The target is a toxin-antitoxin toxin family protein from Pseudomonas.

Target sequence: MDVLKRDRFDEACRRHPTCSNALKTCYRVLCALEPENYNDLGAALGNRLDLFKPRSEAGWVVIDIGGNKLRLIAGINYERQKLYVEHIYTHAEYDVADDWYARNSQGVKP

Starting antibody Fv, with VH and VL each numbered sequentially: VH: QVQLLESGAVLARPGTSVKISCKASGFTFTDFYIHWVKQRPGQGLEWIGGNYLGNGKTMYDPKFQGRVTITADTSTSTVFMELSSLRSEDTAVYYCARDAFPDLDYWGQGTLVTVSS VL: DIQMTQSPSSLSASVGDRVTITCKASQDINNLLSWYQQKPEKAPKSLIYYADLLEDGVPSRFSGSGSGTDYTLTISSLQPEDFATYYCLQLYGDLLTFGGGTKVEIK

In silico complex, binder last:
Amino acid sequence: MDVLKRDRFDEACRRHPTCSNALKTCYRVLCALEPENYNDLGAALGNRLDLFKPRSEAGWVVIDIGGNKLRLIAGINYERQKLYVEHIYTHAEYDVADDWYARNSQGVKP
Amino acid sequence: QVQLLESGAVLARPGTSVKISCKASGFTFTDFYIHWVKQRPGQGLEWIGGNYLGNGKTMYDPKFQGRVTITADTSTSTVFMELSSLRSEDTAVYYCARDAFPDLDYWGQGTLVTVSS
Amino acid sequence: DIQMTQSPSSLSASVGDRVTITCKASQDINNLLSWYQQKPEKAPKSLIYYADLLEDGVPSRFSGSGSGTDYTLTISSLQPEDFATYYCLQLYGDLLTFGGGTKVEIK
Repeated sequence: MDVLKRDRFDEACRRHPTCSNALKTCYRVLCALEPENYNDLGAALGNRLDLFKPRSEAGWVVIDIGGNKLRLIAGINYERQKLYVEHIYTHAEYDVADDWYARNSQGVKP
Repeated sequence: QVQLLESGAVLARPGTSVKISCKASGFTFTDFYIHWVKQRPGQGLEWIGGNYLGNGKTMYDPKFQGRVTITADTSTSTVFMELSSLRSEDTAVYYCARDAFPDLDYWGQGTLVTVSS
Repeated sequence: DIQMTQSPSSLSASVGDRVTITCKASQDINNLLSWYQQKPEKAPKSLIYYADLLEDGVPSRFSGSGSGTDYTLTISSLQPEDFATYYCLQLYGDLLTFGGGTKVEIK
């Protein structure tokens, strides 16, 4: 997939230097994948992939990086083969953001 | 080939209801939001609401809440918009559009609704 | 709900001019903004998505830029066929919001 924007991965590497190798590996893996749908992506990523429940209808996912150290929140367009990186958060940042998205996307909190 | 085909123009009286349709073809209908967009003559675009057909989730702009109902028939790949208690300011073209995150990539041709006494 | 302020509401320009249209969101929308062109009596057409990505078949004279709350559509060299009204749309919230539109008139 075309992973957009790489700058958000680069910024995450600067903010979390101990996760830099995990972030680079995740970026490379996502660039190499060509999933047809969520289930196909899940077959490749296993338990690292979950739906981002506040936005799951809009195609948003959560991908665990570095053994649950970081969480990638992204939207995916499978027809275009594009992955749109919205946030790369720590677990604590994710909990705050999840609450905000639930209030502002009218979705049910996970 | 992705297509959205809307129903024909409608002439209606104030206080009545109108129901217009948007038939989808060329894609897996249940994988996308379908949105409805209003445009009054000489005016801008205004989002009315959207429906995700995979689970039936529906969202409305608060200005239309209570007067608009968006429904779907998955067996015919058709989305409907019903607008009740029609007023003269409801005279507009109504578009359906597919939301292929992160844009509205395909649009219907528009349905003119004219409300007059 | 997220408000979108689009400016200018109208402009006149000559063929070959650089045209700039802006949209400002009431909060950070994190690049989830798209631009549409509408010609008279036609459905809108998607031009740019994710703030700066061109749709297929859109001429390279169109470009998008911005981040956070401030976004810009640029036409680098205006052509006669670019006479149209342009709209931005935010898709960050579940309640979608169009900008007010910009009518571009060619002198």

All structures and binding changes here are computed predictions, not measurements.

Problem 1. Is the VH A100S + VL N30D variant predicted to bind more tightly than the starting design?

Solution. No, far less tightly. Originally, the backbone of VH A100 in CDR-H3 hydrogen-bonds to target N77, and VL N30 in CDR-L1 to target R8 and E86. The variant cannot be placed reliably, so its contacts are unknown. Aspartate might repel target E86, but neither swap is tested alone.

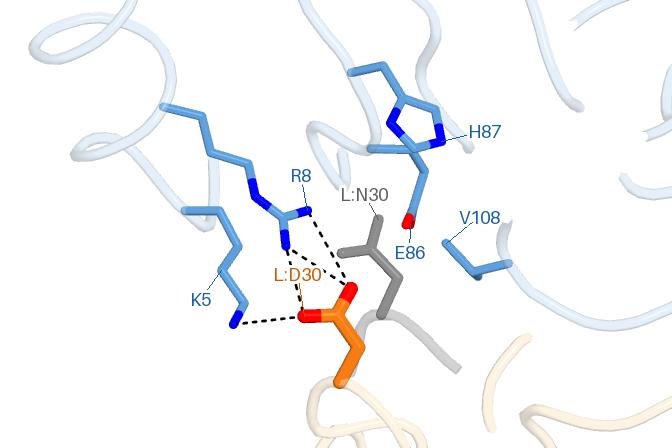
VL N30D near target R8 and E86, with the old side chain gray, the new one orange and target residues blue. Only one of the repeated predictions is pictured each time, with dashes for its possible hydrogen bonds; a bond that most other predictions lack is treated as absent in the text.

Problem 2. Could you say whether VH T58A is a favourable swap for predicted binding?

Solution. It is about neutral. Neither threonine nor alanine at this CDR-H2 position keeps steady contact with the target, which probably explains the tolerance. The starting design remains the current lead.

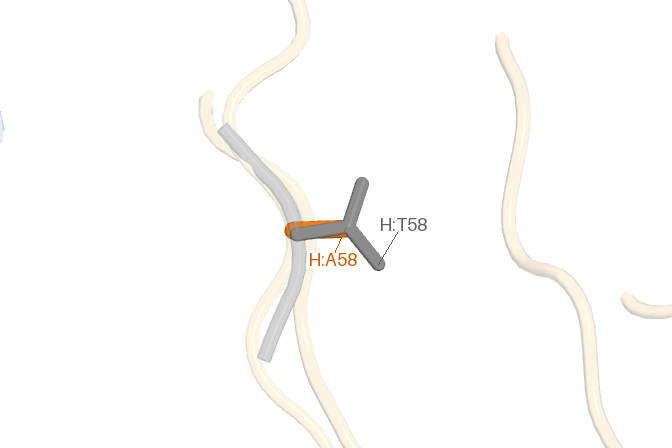
VH T58A, with no target residue close enough to draw.

Problem 3. How would predicted binding shift with VL D94G?

Solution. It strengthens. In CDR-L3, the aspartate forms a salt bridge with target R55, rests against S105 and hydrogen-bonds to the Q106 backbone. Glycine trades these for a backbone-to-backbone hydrogen bond with target N104. Shedding the side chain may let the loop settle more comfortably. This variant becomes the current lead.

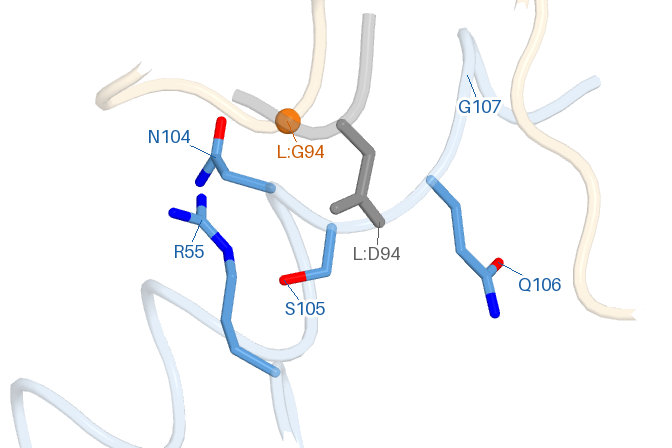
VL D94G beside target R55, N104, S105 and Q106.

Problem 4. Would you expect VH Y52H + VL Y49R to loosen the binder's hold?

Solution. Yes, the predicted hold loosens greatly. VH Y52 in CDR-H2 lies against target E57, and framework residue VL Y49 against target R80, K82 and Y84. No dependable arrangement emerges for the variant. Arginine beside those positive residues could be repelled, though the histidine may also contribute.

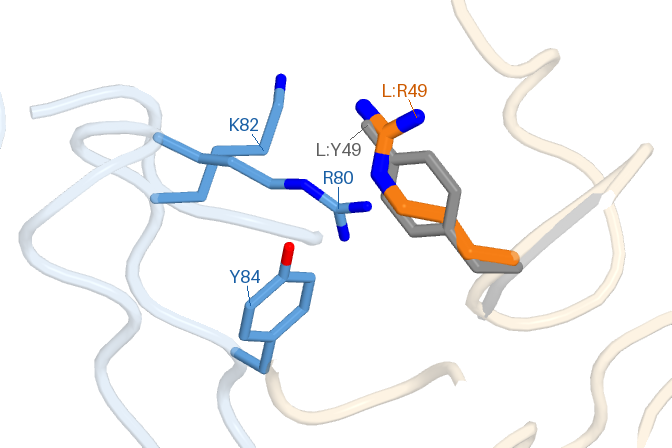
VL Y49R, laid onto the earlier design's pose, near target R80, K82 and Y84.

Problem 5. Is VH A100V predicted to improve on the current lead?

Solution. No, it is a step backward. Alanine's backbone hydrogen-bonds to target N77, whereas valine only grazes that residue. VH K57 also loses a hydrogen bond to the target S105 backbone. A branched side chain may fit poorly in this part of CDR-H3.

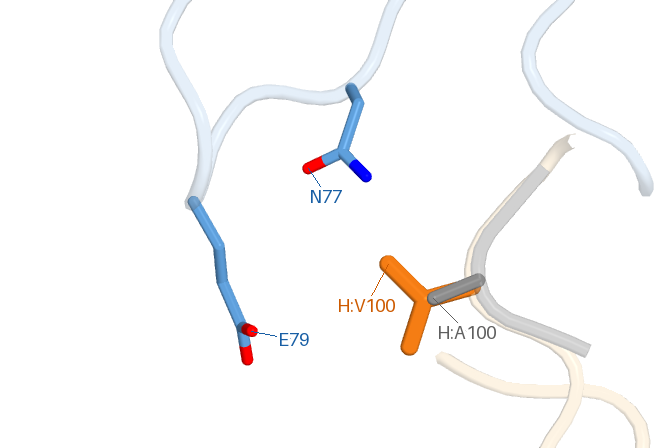
VH A100V near target N77 and E79.

Problem 6. Does VH D99N + VL N31E give tighter predicted binding than the current lead?

Solution. Yes, tighter. In CDR-L1, VL N31 hardly reaches target R8, while glutamate forms salt bridges with target K5 and R8. VH 99 in CDR-H3 has no lasting contact before or after. Elsewhere, VH Y33 gains a hydrogen bond to the target Q106 backbone, VH K57 meets target V108 and K109, and VH A100 loses its bond to target N77. This trial cannot divide the credit, and both swaps enter the current lead.

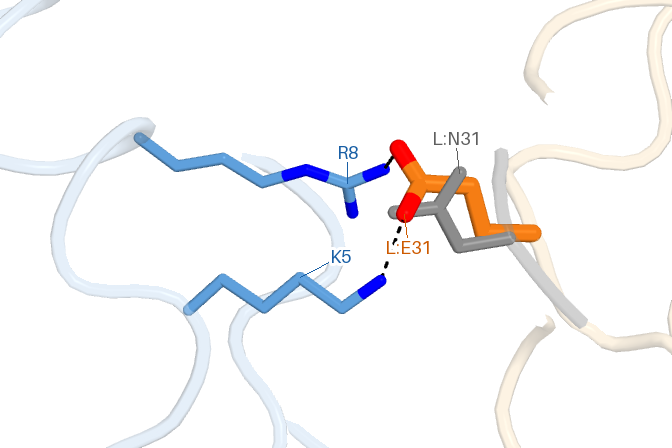
VL N31E beside target K5 and R8.

Problem 7. Is VL Y92R predicted to be a favourable change?

Solution. No, it is strongly unfavourable. Like tyrosine, arginine at this CDR-L3 position lies against target W100 and Y101, hydrogen-bonds to Y101 and bonds through its backbone to target R55. These contacts do not explain the drop. A ring may suit the aromatic patch better than a flexible, charged chain, and VH contacts also rearrange.

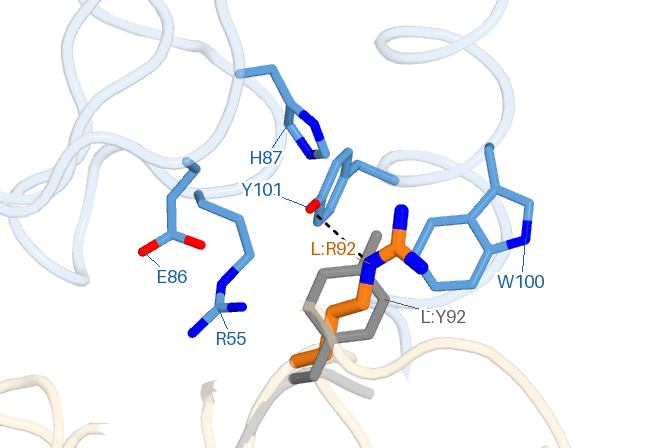
VL Y92R among target R55, W100 and Y101.

Problem 8. What happens to predicted binding if the binder takes on VH G56T?

Solution. It weakens. The CDR-H2 glycine brushes target V108 and P110, while threonine makes no steady contact. Neighbouring VH K57 loses target V108 and K109, and VH T58 loses its backbone hydrogen bond with V108. Glycine probably permits a loop shape that keeps these neighbours engaged.

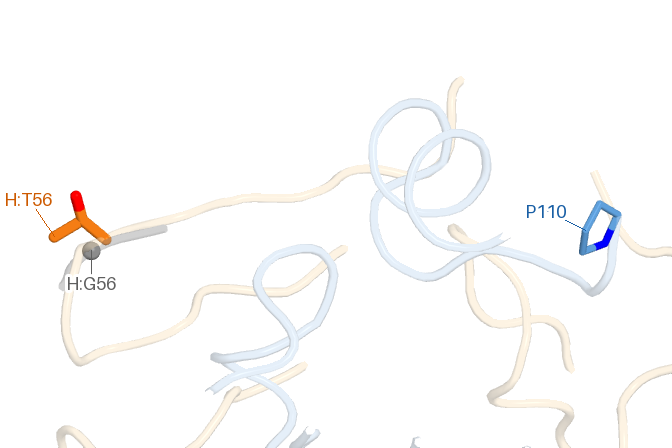
VH G56T near target P110.

Problem 9. Should VL A51Q + VL Y92V be expected to loosen the hold on the target?

Solution. Yes, the modelled hold loosens. In CDR-L2, glutamine turns alanine's faint contact with target K5 into a hydrogen bond. VL V92 keeps target R55 and W100 but loses Y101, and VH K57 loses some of its packing. The missing ring is a plausible cause, although the swaps are not separated.

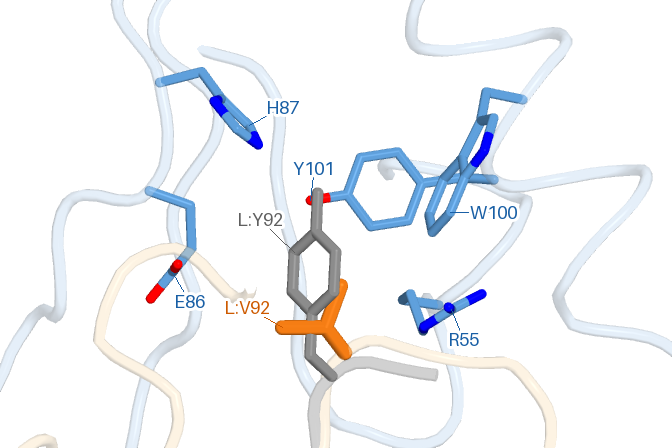
VL Y92V near target R55, W100 and Y101.

Problem 10. Is the VL G94I variant a predicted improvement on the current lead?

Solution. No, it falls behind. Glycine now only skims target R55 and N104 through Q106, whereas isoleucine presses against R55, N104 and S105. However, VH Y33 loses its bond to target Q106, and VH K57 its packing with target E57 and G107. Bulk in CDR-L3 may disturb the fit nearby.

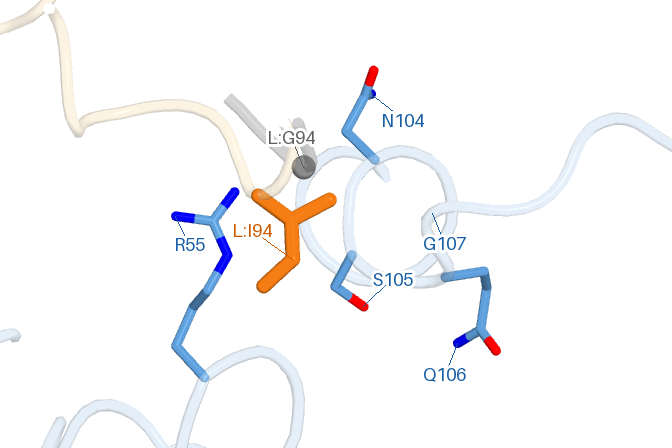
VL G94I beside target R55, N104 and S105.

Problem 11. Is VL Y50F + VL G94K predicted to bind more tightly than the current lead?

Solution. No, much less tightly. In CDR-L2, phenylalanine stays against target K5 and Y84 but, lacking a hydroxyl, loses tyrosine's hydrogen bonds to target R8, E86 and the V85 backbone. Lysine adds contact with target N104 and S105, while VH K57 loses its salt bridge with target E57. Either swap, or both, could be responsible.

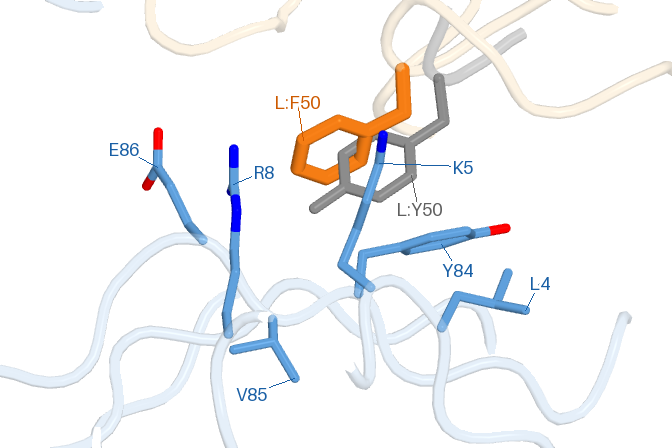
VL Y50F among target K5, R8, Y84, V85 and E86.

Problem 12. Could you say whether VH Y33I + VH P102G favours predicted binding?

Solution. It is highly unfavourable. In CDR-H1, tyrosine lies against target E57 and bonds to the Q106 backbone, whereas isoleucine scarcely reaches E57 and A58. In CDR-H3, glycine loses proline's contact with target Y84 and probably makes the loop floppier. The binder shifts position, and neither swap can be singled out.

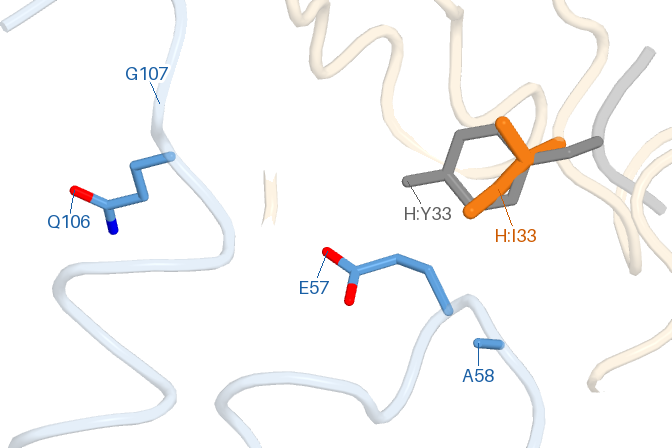
VH Y33I near target E57, A58 and Q106.

Problem 13. How does modelled binding respond to VL L91P?

Solution. It weakens. The leucine's backbone in CDR-L3 hydrogen-bonds to target Q106, which proline merely brushes. VL G93 loses its own backbone bond to that residue. Proline lacks an amide hydrogen and restricts the backbone, so it may misalign the loop.

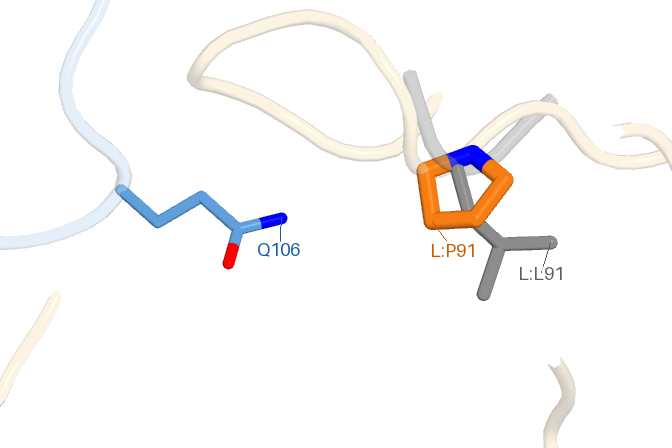
VL L91P beside target Q106.

Problem 14. Would you expect VL G94T to slacken the binder's grip?

Solution. Yes, the predicted grip slackens. Threonine replaces glycine's light touch with a hydrogen bond to the target N104 backbone and contact with S105. Yet VH Y33 and VH M59 lose their contacts with target Q106. Even a small polar side chain seems to cost more here than it gains.

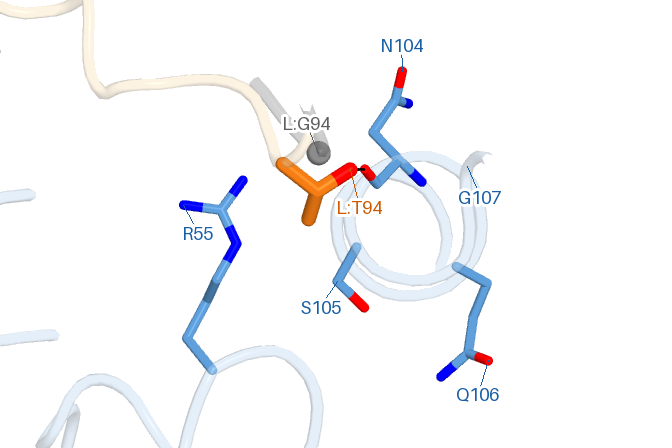
VL G94T near target N104, S105 and Q106.

Problem 15. Is VH Y33R predicted to outperform the current lead?

Solution. No, they are roughly equal. Arginine gives up tyrosine's contact with target E57 but keeps the hydrogen bond to the Q106 backbone, and also bonds to and lies along the Q106 side chain. The changes plausibly offset each other, and the current lead keeps tyrosine.

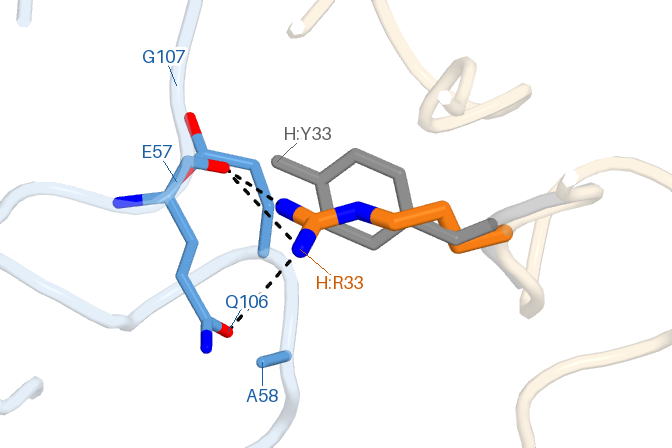
VH Y33R near target E57 and Q106.

Problem 16. Does the VH D103W variant have tighter predicted binding than the current lead?

Solution. No, it is far weaker. The CDR-H3 aspartate forms a salt bridge with target R80. Tryptophan lies against that arginine but cannot balance its charge, and VH Y33 and VH K57 lose contacts too. The charge pairing probably matters, though added bulk may also interfere.

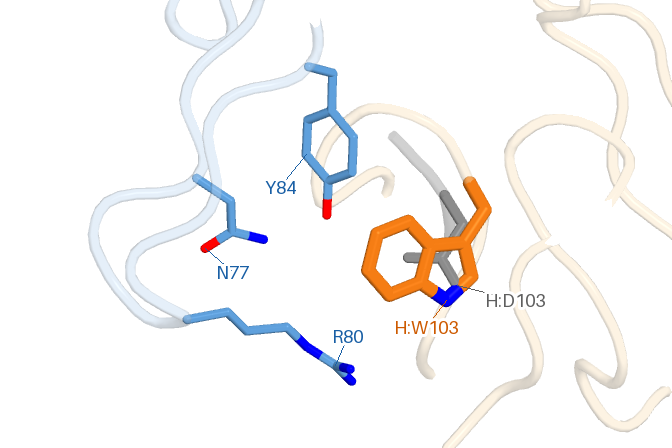
VH D103W near target N77, R80 and Y84.

Problem 17. Is VL E31N a favourable swap for predicted binding?

Solution. Yes, it is favourable, and this variant becomes the current lead. Restoring asparagine exchanges the salt bridges with target K5 and R8 for a faint contact with R8, and VL Y50 loses a backbone bond to target K5. These losses do not explain the improvement. The reversal does isolate VH D99N, which now appears to account for the gain in trial 6, perhaps through loop shape or reduced negative charge.

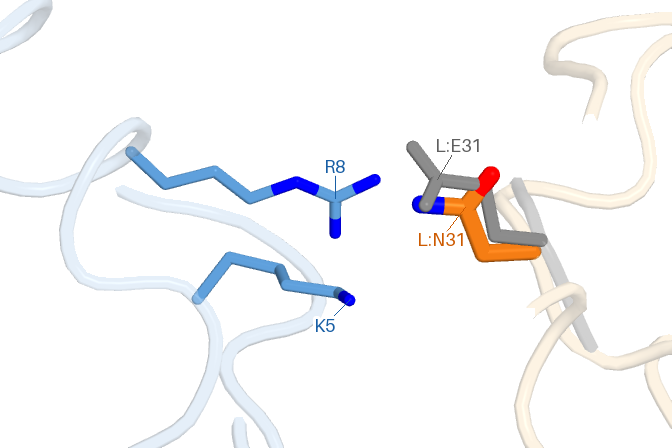
VL E31N beside target K5 and R8.

The best design overall carries VH D99N + VL D94G and is predicted to bind far better than the start, with a confidently modelled interface.

Final sequence: VH: QVQLLESGAVLARPGTSVKISCKASGFTFTDFYIHWVKQRPGQGLEWIGGNYLGNGKTMYDPKFQGRVTITADTSTSTVFMELSSLRSEDTAVYYCARNAFPDLDYWGQGTLVTVSS VL: DIQMTQSPSSLSASVGDRVTITCKASQDINNLLSWYQQKPEKAPKSLIYYADLLEDGVPSRFSGSGSGTDYTLTISSLQPEDFATYYCLQLYGGLLTFGGGTKVEIK

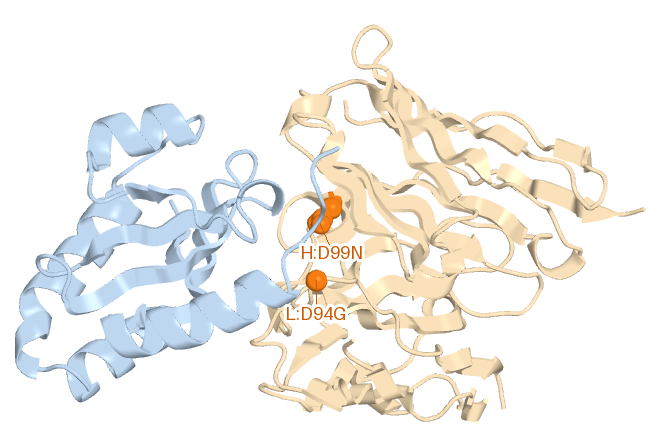
The final complex, with the target pale blue, the binder pale orange and side chains that differ from the start as orange spheres.

For this target, the predictions favour aromatic packing surrounded by well-placed polar contacts. VH F101, untested here, lies against target W60, G75 and Y84. Tyrosine at VL 92 suits target W100 and Y101. VL Y49, VL Y50, VL N30 and VH P102 engage the region around target Y84 and E86, although each is changed only in a paired trial.

Among charged contacts, the predictions favour keeping aspartate at VH 103 opposite target R80. The final model also pairs VH K57 with target E57, VH R98 with target E79, VL D52 with target K5 and VL E55 with target R80. At VH 33, tyrosine or arginine can reach the target Q106 backbone.

In the loops, the predictions favour glycine at VL 94 and VH 56, alanine over valine at VH 100, and neutral asparagine at VH 99 and VL 31. They argue against proline at VL 91, arginine at VL 92 and tryptophan at VH 103. They also caution against adding a side chain just to gain a contact, since both improvements that survive remove an aspartate without adding any side-chain contact at that position.